Interviewer: The target is the bacterial phosphocarrier protein HPr: MEKLTVTVKTKSGLHARPASMLVGTSKNFSSNITLQKHNKSANGKSIMSVLGIAAKNGDSIEIVAEGTDEAAAIQALKELFEEKLILE

The starting antibody Fv is: VH: QLQLQESGPGLVKPSETLTLTCTVSGGSISSSDYVWVWIRQPPGKGLEWIGHIYDGGKTNYNPSLKSRVTVSVDTSKNQFSLKLNSVAATDTALYYCARDDIYLLKAGIDIWGQGTLVTVSS VL: QSALTQPASVSGSPGQSITISCTGTSSDIGYGDFVSWYQQHPGKAPELMIYKVSERPSGVSDRFSGSKSGNTASLTISGLQAEDEADYYCSSLSEGLQLVFGGGTKLTVL

Here is the predicted structure of the unmutated complex.
Amino acid sequence: MEKLTVTVKTKSGLHARPASMLVGTSKNFSSNITLQKHNKSANGKSIMSVLGIAAKNGDSIEIVAEGTDEAAAIQALKELFEEKLILE
Amino acid sequence: QLQLQESGPGLVKPSETLTLTCTVSGGSISSSDYVWVWIRQPPGKGLEWIGHIYDGGKTNYNPSLKSRVTVSVDTSKNQFSLKLNSVAATDTALYYCARDDIYLLKAGIDIWGQGTLVTVSS
Amino acid sequence: QSALTQPASVSGSPGQSITISCTGTSSDIGYGDFVSWYQQHPGKAPELMIYKVSERPSGVSDRFSGSKSGNTASLTISGLQAEDEADYYCSSLSEGLQLVFGGGTKLTVL
Repeated sequence: MEKLTVTVKTKSGLHARPASMLVGTSKNFSSNITLQKHNKSANGKSIMSVLGIAAKNGDSIEIVAEGTDEAAAIQALKELFEEKLILE
Repeated sequence: QLQLQESGPGLVKPSETLTLTCTVSGGSISSSDYVWVWIRQPPGKGLEWIGHIYDGGKTNYNPSLKSRVTVSVDTSKNQFSLKLNSVAATDTALYYCARDDIYLLKAGIDIWGQGTLVTVSS
Repeated sequence: QSALTQPASVSGSPGQSITISCTGTSSDIGYGDFVSWYQQHPGKAPELMIYKVSERPSGVSDRFSGSKSGNTASLTISGLQAEDEADYYCSSLSEGLQLVFGGGTKLTVL
């Protein structure tokens, strides 16, 4: 099990396009991927579940990956939040 | 090809519970790419979203109906269901089950059942 | 309850173009690109004509096009034909993941 805490830095939060990029990244891995924000959790491979977490600019999210490729999944999601999403 | 069929009573008495079932054929109800939807249309009026279910149990409901509505899924039967409590004449409508294709953010209801008319009357 | 406003009716002659508006809020039409349009002929279930604001499903004529600006979406039908006479509904997924329909527009082809 690997964990990562990230901050949502997109101006509109985890809206349609950032959520789609997250789901697309998560679907590249066989690991189970869960996003946690306070009292909410989301399936990182489900666009409706990710949108439902309603993450806004400045929110902290814990990402949990569990599976054979969990380390690679966490690294890819780290790059997504720290490098790719800040360009949105 | 995937098809949806509503089933349930055509007549329900006031204050009783309406239960409708939608049978999915030609595909699986178990997918993170789809949302399973209930919509109604009173005679001569527009479409009203009732609620939907996704990810095997997560639901959202129309706030005006939320206190009376439950949507559920039975994966073993490949079905999802609508329960509407305490019906009144204003619940008389054509009820549709439908599939919302959310894959890659398409977000469009691409498959509709044929609709079943439910009349609330004594 | 409908939160999206459409004109009750529009009309046009064969061969003309018409536009149907759909006005919502920043919490629905303005929230994301989840706008869809449905055509409903009498006695039939609705049919998806446009999704994702402007995309057409396979089999839908390119005479149907969609757009949005701010909190208003638009459906445009060019080269109007008699069979386009129907009711048209817009829909949007809202910020709270609720599906919202417009009140519907009756298109008459004269």

Designer: All structures and binding effects here are computed by a model, not measured.

Interviewer: Numbering each chain sequentially, light Y31 grazes HPr's H15 and L51. What does Y31R do?

Designer: Predicted binding is essentially unchanged, so the starting design remains the current lead. Arginine finds no lasting contact, which suggests this position contributes little in this pose.

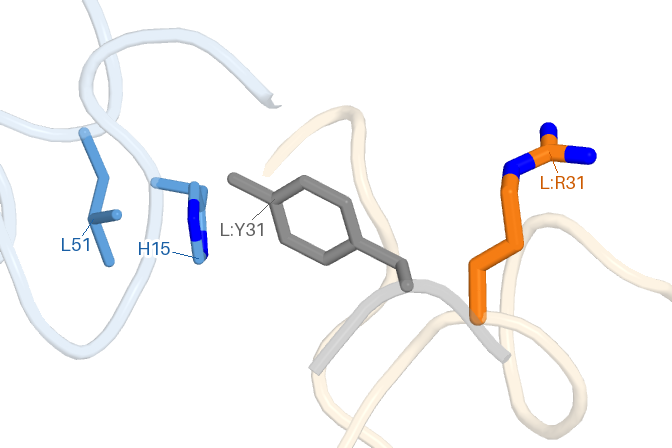
Light Y31R, with the old side chain gray, the new one orange, and target H15 and L51 blue. These views use one predicted model apiece and draw its polar contacts as dashes; the text follows the consensus of the predictions, so the two can differ.

Interviewer: Heavy D55 hydrogen-bonds to target S46. What about D55T?

Designer: Predicted binding is weaker. Threonine only brushes target N43 and S46, probably lacking the reach to replace the carboxylate's bond.

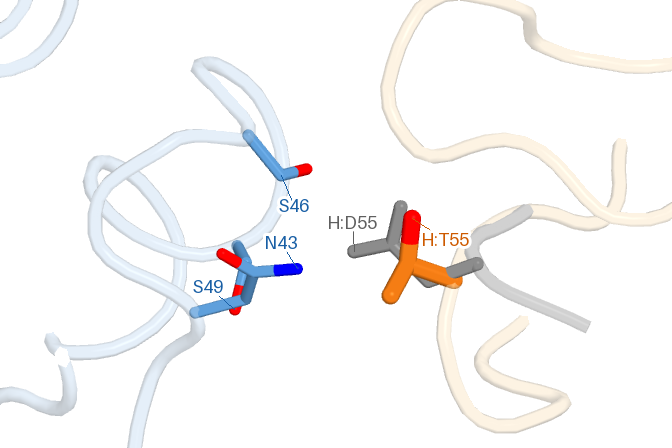
Heavy D55T with target N43, S46 and S49.

Interviewer: Heavy Y54 rests against target M48. How does Y54T fare?

Designer: Predicted binding is far weaker. No reliable pose emerges, so I can only infer that the methionine needs broader cover than threonine offers.

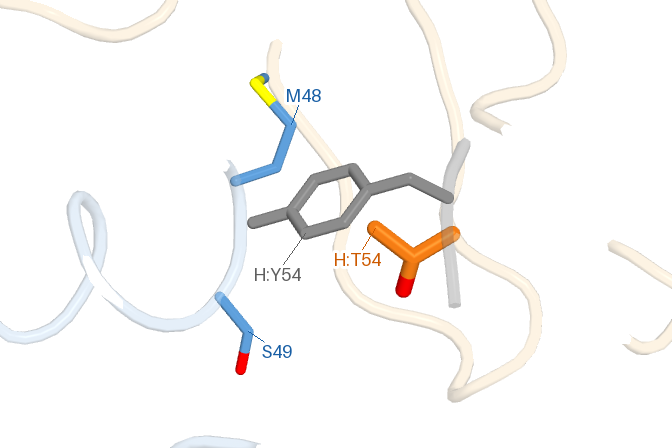
Heavy Y54T with target M48 and S49.

Interviewer: And heavy S32M, where serine sits against target S46?

Designer: Predicted binding holds level, and the substitution isn't kept. Methionine skims target N43 and S46, polar residues that seem to offer it little.

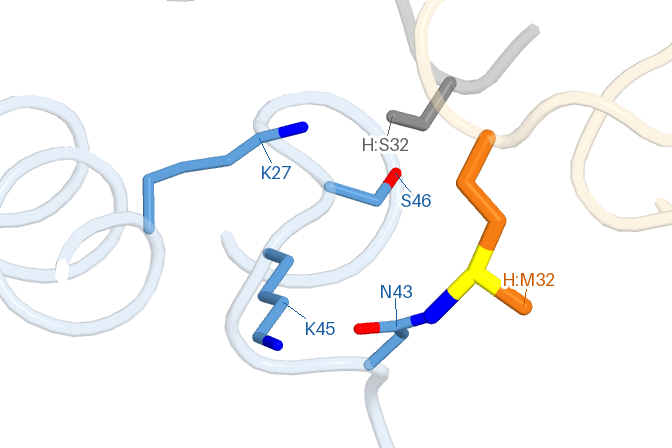
Heavy S32M with target K27, N43, K45 and S46.

Interviewer: In CDR-H3, heavy L105 nestles against target A16, S20 and I47. What happens with L105R?

Designer: That weakens predicted binding. Arginine holds no stable contact, plausibly because its charge suits this largely nonpolar helical patch poorly.

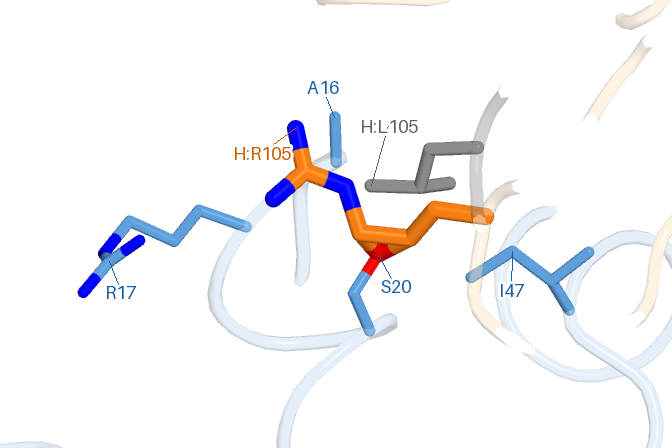
Heavy L105R with target A16, R17, S20 and I47.

Interviewer: Nearby, heavy Y103 just reaches target K27. What about Y103K?

Designer: Predicted binding is weaker. The new lysine settles on nothing, and repulsion from target K27 may contribute.

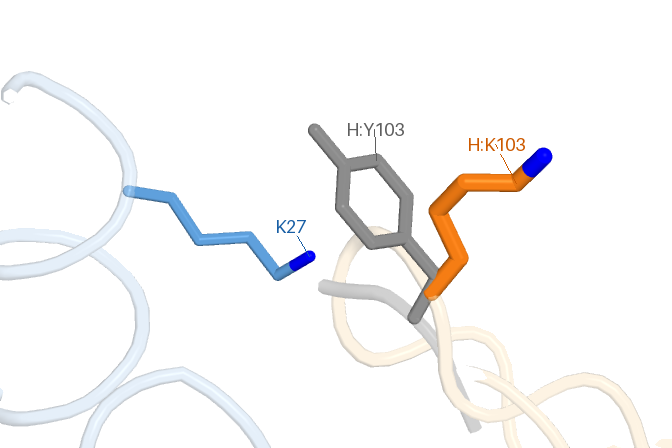
Heavy Y103K with target K27, the old binder overlaid on the new pose.

Interviewer: Heavy I102 lies against target I47 and M48. What does I102F do?

Designer: Predicted binding is stronger, and this design becomes the current lead. Phenylalanine meets the same pair, perhaps covering them more fully with its ring. Heavy D55 also gains a hydrogen bond to target N43.

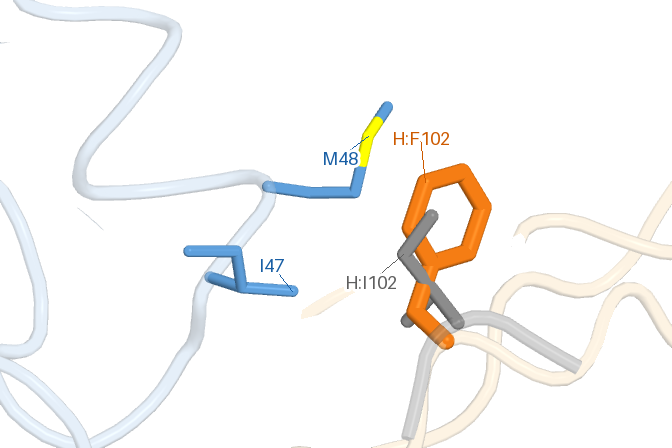
Heavy I102F with target I47 and M48.

Interviewer: Back at heavy Y54, against target M48, how does Y54W compare?

Designer: Predicted binding is about the same, so tyrosine stays. Tryptophan keeps that packing and hydrogen-bonds to target S49, while heavy K58 loses its bond to that serine. The two changes may cancel.

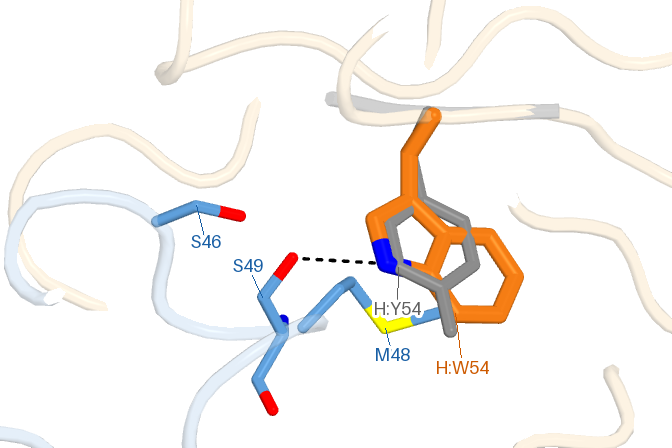
Heavy Y54W with target S46, M48 and S49.

Interviewer: Heavy F102 now covers target I47 and M48. What follows from F102K?

Designer: Much weaker predicted binding. Lysine lies against target M48 and forms a backbone hydrogen bond with I47, and heavy S32 and L104 gain contacts. However, heavy D33 loses its salt bridge to target K27, and heavy D55 and K58 lose hydrogen bonds. Placing a charge beside nonpolar side chains is probably costly.

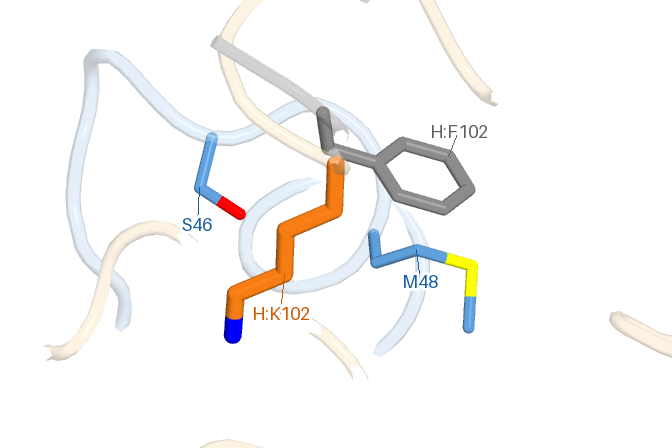
Heavy F102K with target S46 and M48, the old binder overlaid on the new pose.

Interviewer: And heavy F102S, replacing that same ring on target I47 and M48?

Designer: Predicted binding is stronger, making this the current lead. The pose shifts, and serine hydrogen-bonds to target S46 and the backbone of I47 and M48, while its own backbone also bonds with that of I47. Heavy S32 gains bonds to target N43 and S46.

The salt bridge and two hydrogen bonds lost with lysine disappear here too, so those losses alone can't explain lysine's result. A small hydroxyl side chain likely lets the loop sit close and satisfy the target's backbone groups.

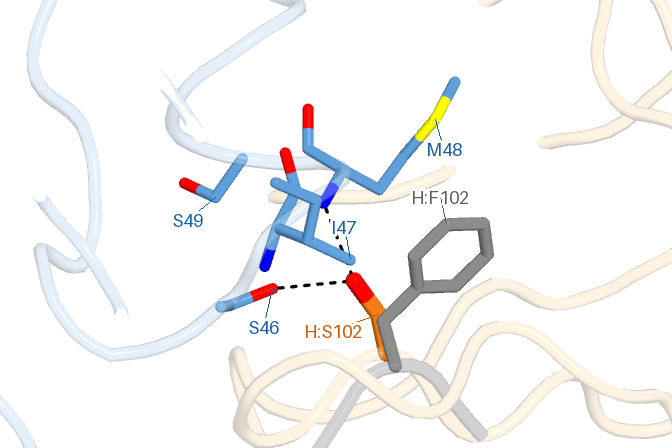
Heavy F102S with target S46, I47, M48 and S49, the old binder overlaid on the new pose.

Interviewer: Light F34, in CDR-L1, contacts target A16, I47 and L51. What about F34A?

Designer: Predicted binding weakens. Alanine has no persistent contact, and the pose moves, rearranging heavy S32's contacts and restoring the salt bridge from heavy D33 to target K27. That apparently can't make up for uncovering the hydrophobic patch.

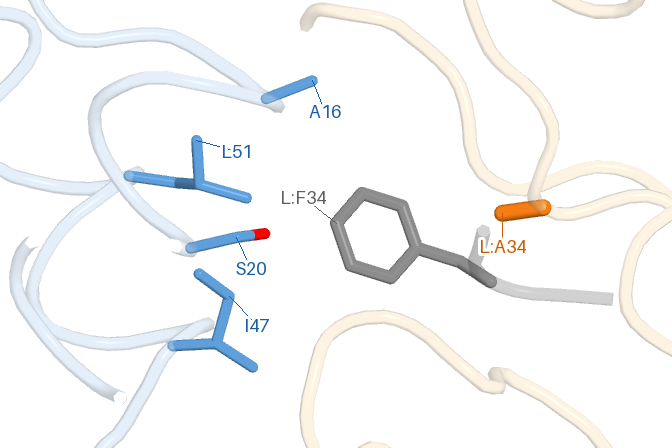
Light F34A with target A16, S20, I47 and L51.

Interviewer: Heavy S102 bonds to target S46 and the backbone of I47 and M48. How does S102L fare?

Designer: Predicted binding is far weaker. Leucine presses against target I47 and M48 without those bonds, and heavy S32 and D33 lose contacts too. Nonpolar packing here seems a poor exchange for serine's network.

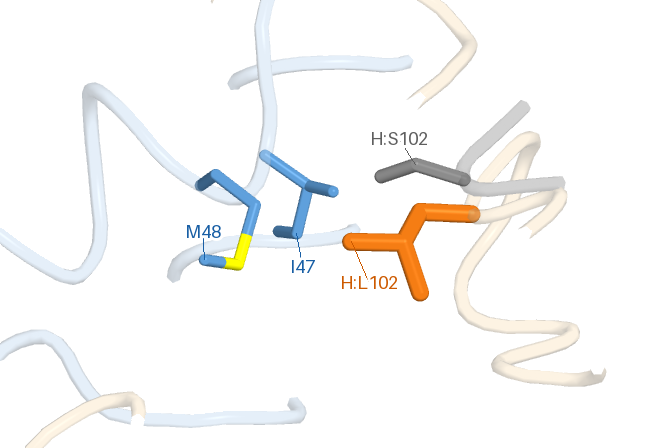
Heavy S102L with target I47 and M48, the old binder overlaid on the new pose.

Interviewer: Heavy A107 lightly touches target I47. What does A107K do?

Designer: It leaves predicted binding much weaker. Lysine finds no steady partner, and heavy S32 and D33 lose contacts around target N43 and S46. There may be no room for a long, charged side chain.

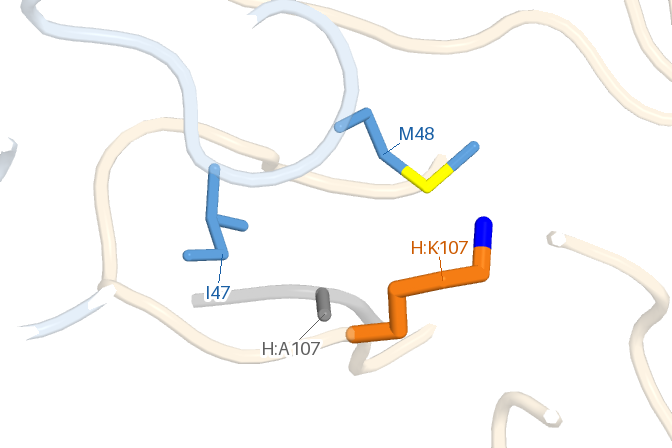
Heavy A107K with target I47 and M48.

Interviewer: Heavy D33, in CDR-H1, now hydrogen-bonds to target N43. And D33L?

Designer: Predicted binding hardly moves, so aspartate stays. Leucine grazes target N43 and S46. Heavy D55 gains packing against target S49, while heavy S32 and Y103 each lose a contact. The aspartate's bond looks dispensable.

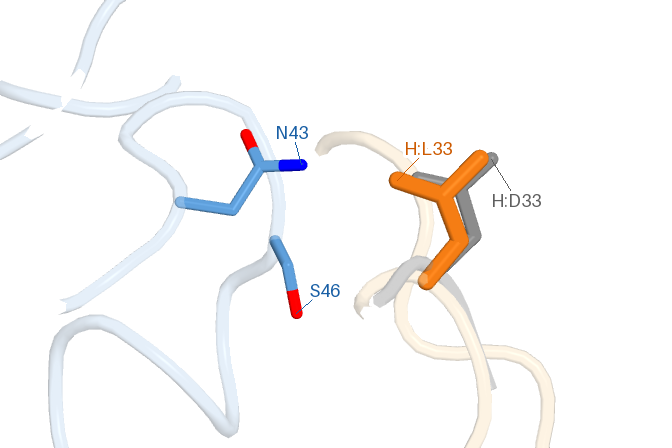
Heavy D33L with target N43 and S46.

Interviewer: In CDR-H2, heavy H52 leans on target M48. What happens with H52Y?

Designer: Predicted binding comes out weaker. Tyrosine still meets that methionine, but heavy Y54 and light L97 no longer do, and heavy S32 loses its bond to target S46. The larger ring may crowd out its neighbors.

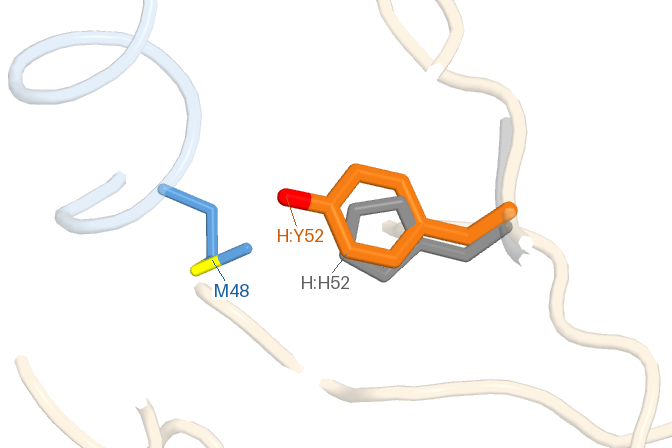
Heavy H52Y with target M48.

Interviewer: Heavy Y54 now spans target M48 and G52. What about Y54K?

Designer: This design has weaker predicted binding. Lysine only skims both residues. Heavy S102 gains packing on target M48, but light L97 loses it, and light Y31 loses its bond to target A16. Together with threonine and tryptophan, this suggests a preference for an aromatic face.

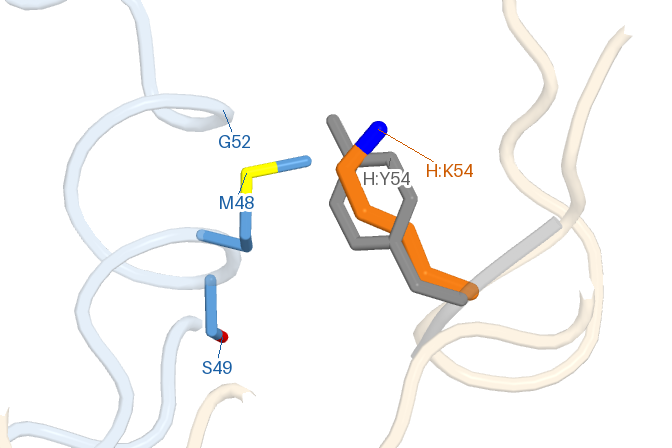
Heavy Y54K with target M48, S49 and G52.

Interviewer: In the current lead, light Y31 rests on target A16 and hydrogen-bonds to its backbone. What does Y31V do?

Designer: Predicted binding is far weaker. Valine scarcely reaches that alanine and has no hydroxyl to bond with. Arginine was tolerated before this bond existed, so the tyrosine's value probably depends on the pose, though the two substitutions also differ chemically.

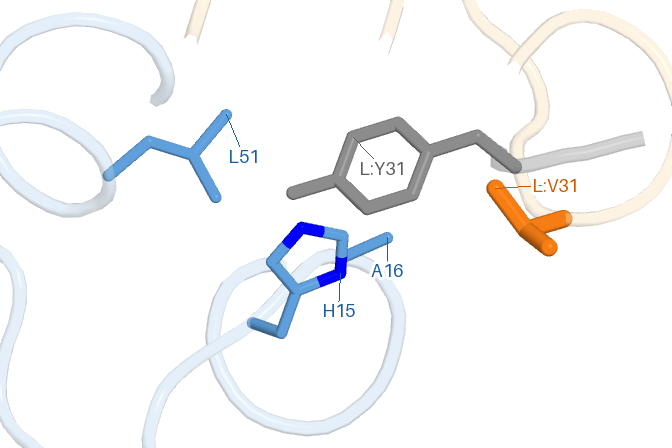
Light Y31V with target H15, A16 and L51.

Interviewer: Heavy Y103 now lies along target K45. How does Y103W fare?

Designer: Predicted binding is weaker. Tryptophan keeps that contact, but heavy L104 loses its backbone bond with target I47, and heavy S32 its packing on target N43. The extra bulk may nudge the loop out of place.

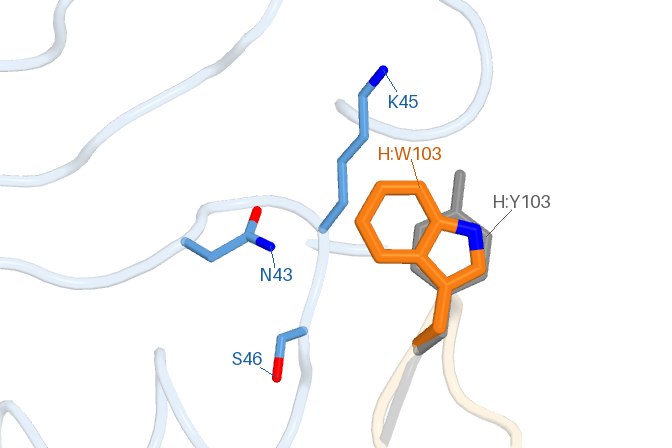
Heavy Y103W with target N43, K45 and S46.

Interviewer: Which design is best overall?

Designer: The one carrying only heavy I102S, reached by way of phenylalanine. Its predicted binding is far stronger than the starting design's, with moderate confidence in the modelled interface. Its sequence is: VH: QLQLQESGPGLVKPSETLTLTCTVSGGSISSSDYVWVWIRQPPGKGLEWIGHIYDGGKTNYNPSLKSRVTVSVDTSKNQFSLKLNSVAATDTALYYCARDDSYLLKAGIDIWGQGTLVTVSS VL: QSALTQPASVSGSPGQSITISCTGTSSDIGYGDFVSWYQQHPGKAPELMIYKVSERPSGVSDRFSGSKSGNTASLTISGLQAEDEADYYCSSLSEGLQLVFGGGTKLTVL

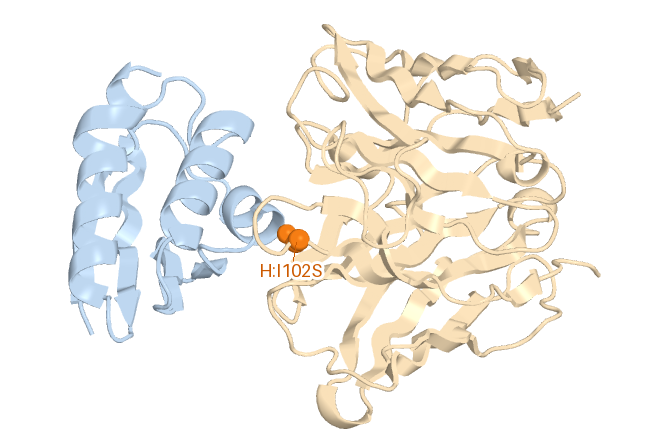
The final complex, with HPr pale blue, the antibody pale orange and the changed side chain, heavy S102, as orange spheres.

Interviewer: What does this target want from a binder?

Designer: The predictions favor a CDR-H3 that hydrogen-bonds along target K45 to M48, using a small hydroxyl side chain at heavy 102 and the backbone of heavy L104.

Around those bonds, they favor snug packing. Target M48 is enclosed by heavy V35, H52 and an aromatic at heavy 54, with light L93 and L97. Heavy L105 and light F34 supply nonpolar cover around target I47, and light Y31 offers a ring and a hydrogen bond to target A16. The roles of heavy V35 and L104 and the two light leucines rest on modelled contacts alone. Heavy 32 and 33 appear more tolerant, on one substitution each.

The predictions argue against positive charge at heavy 54, 102, 103, 105 and 107, against larger rings at heavy 52 and 103, and against shrinking the aromatics at heavy 54, light 31 and light 34. They also disfavor trading heavy S102's hydrogen bonds for hydrophobic bulk.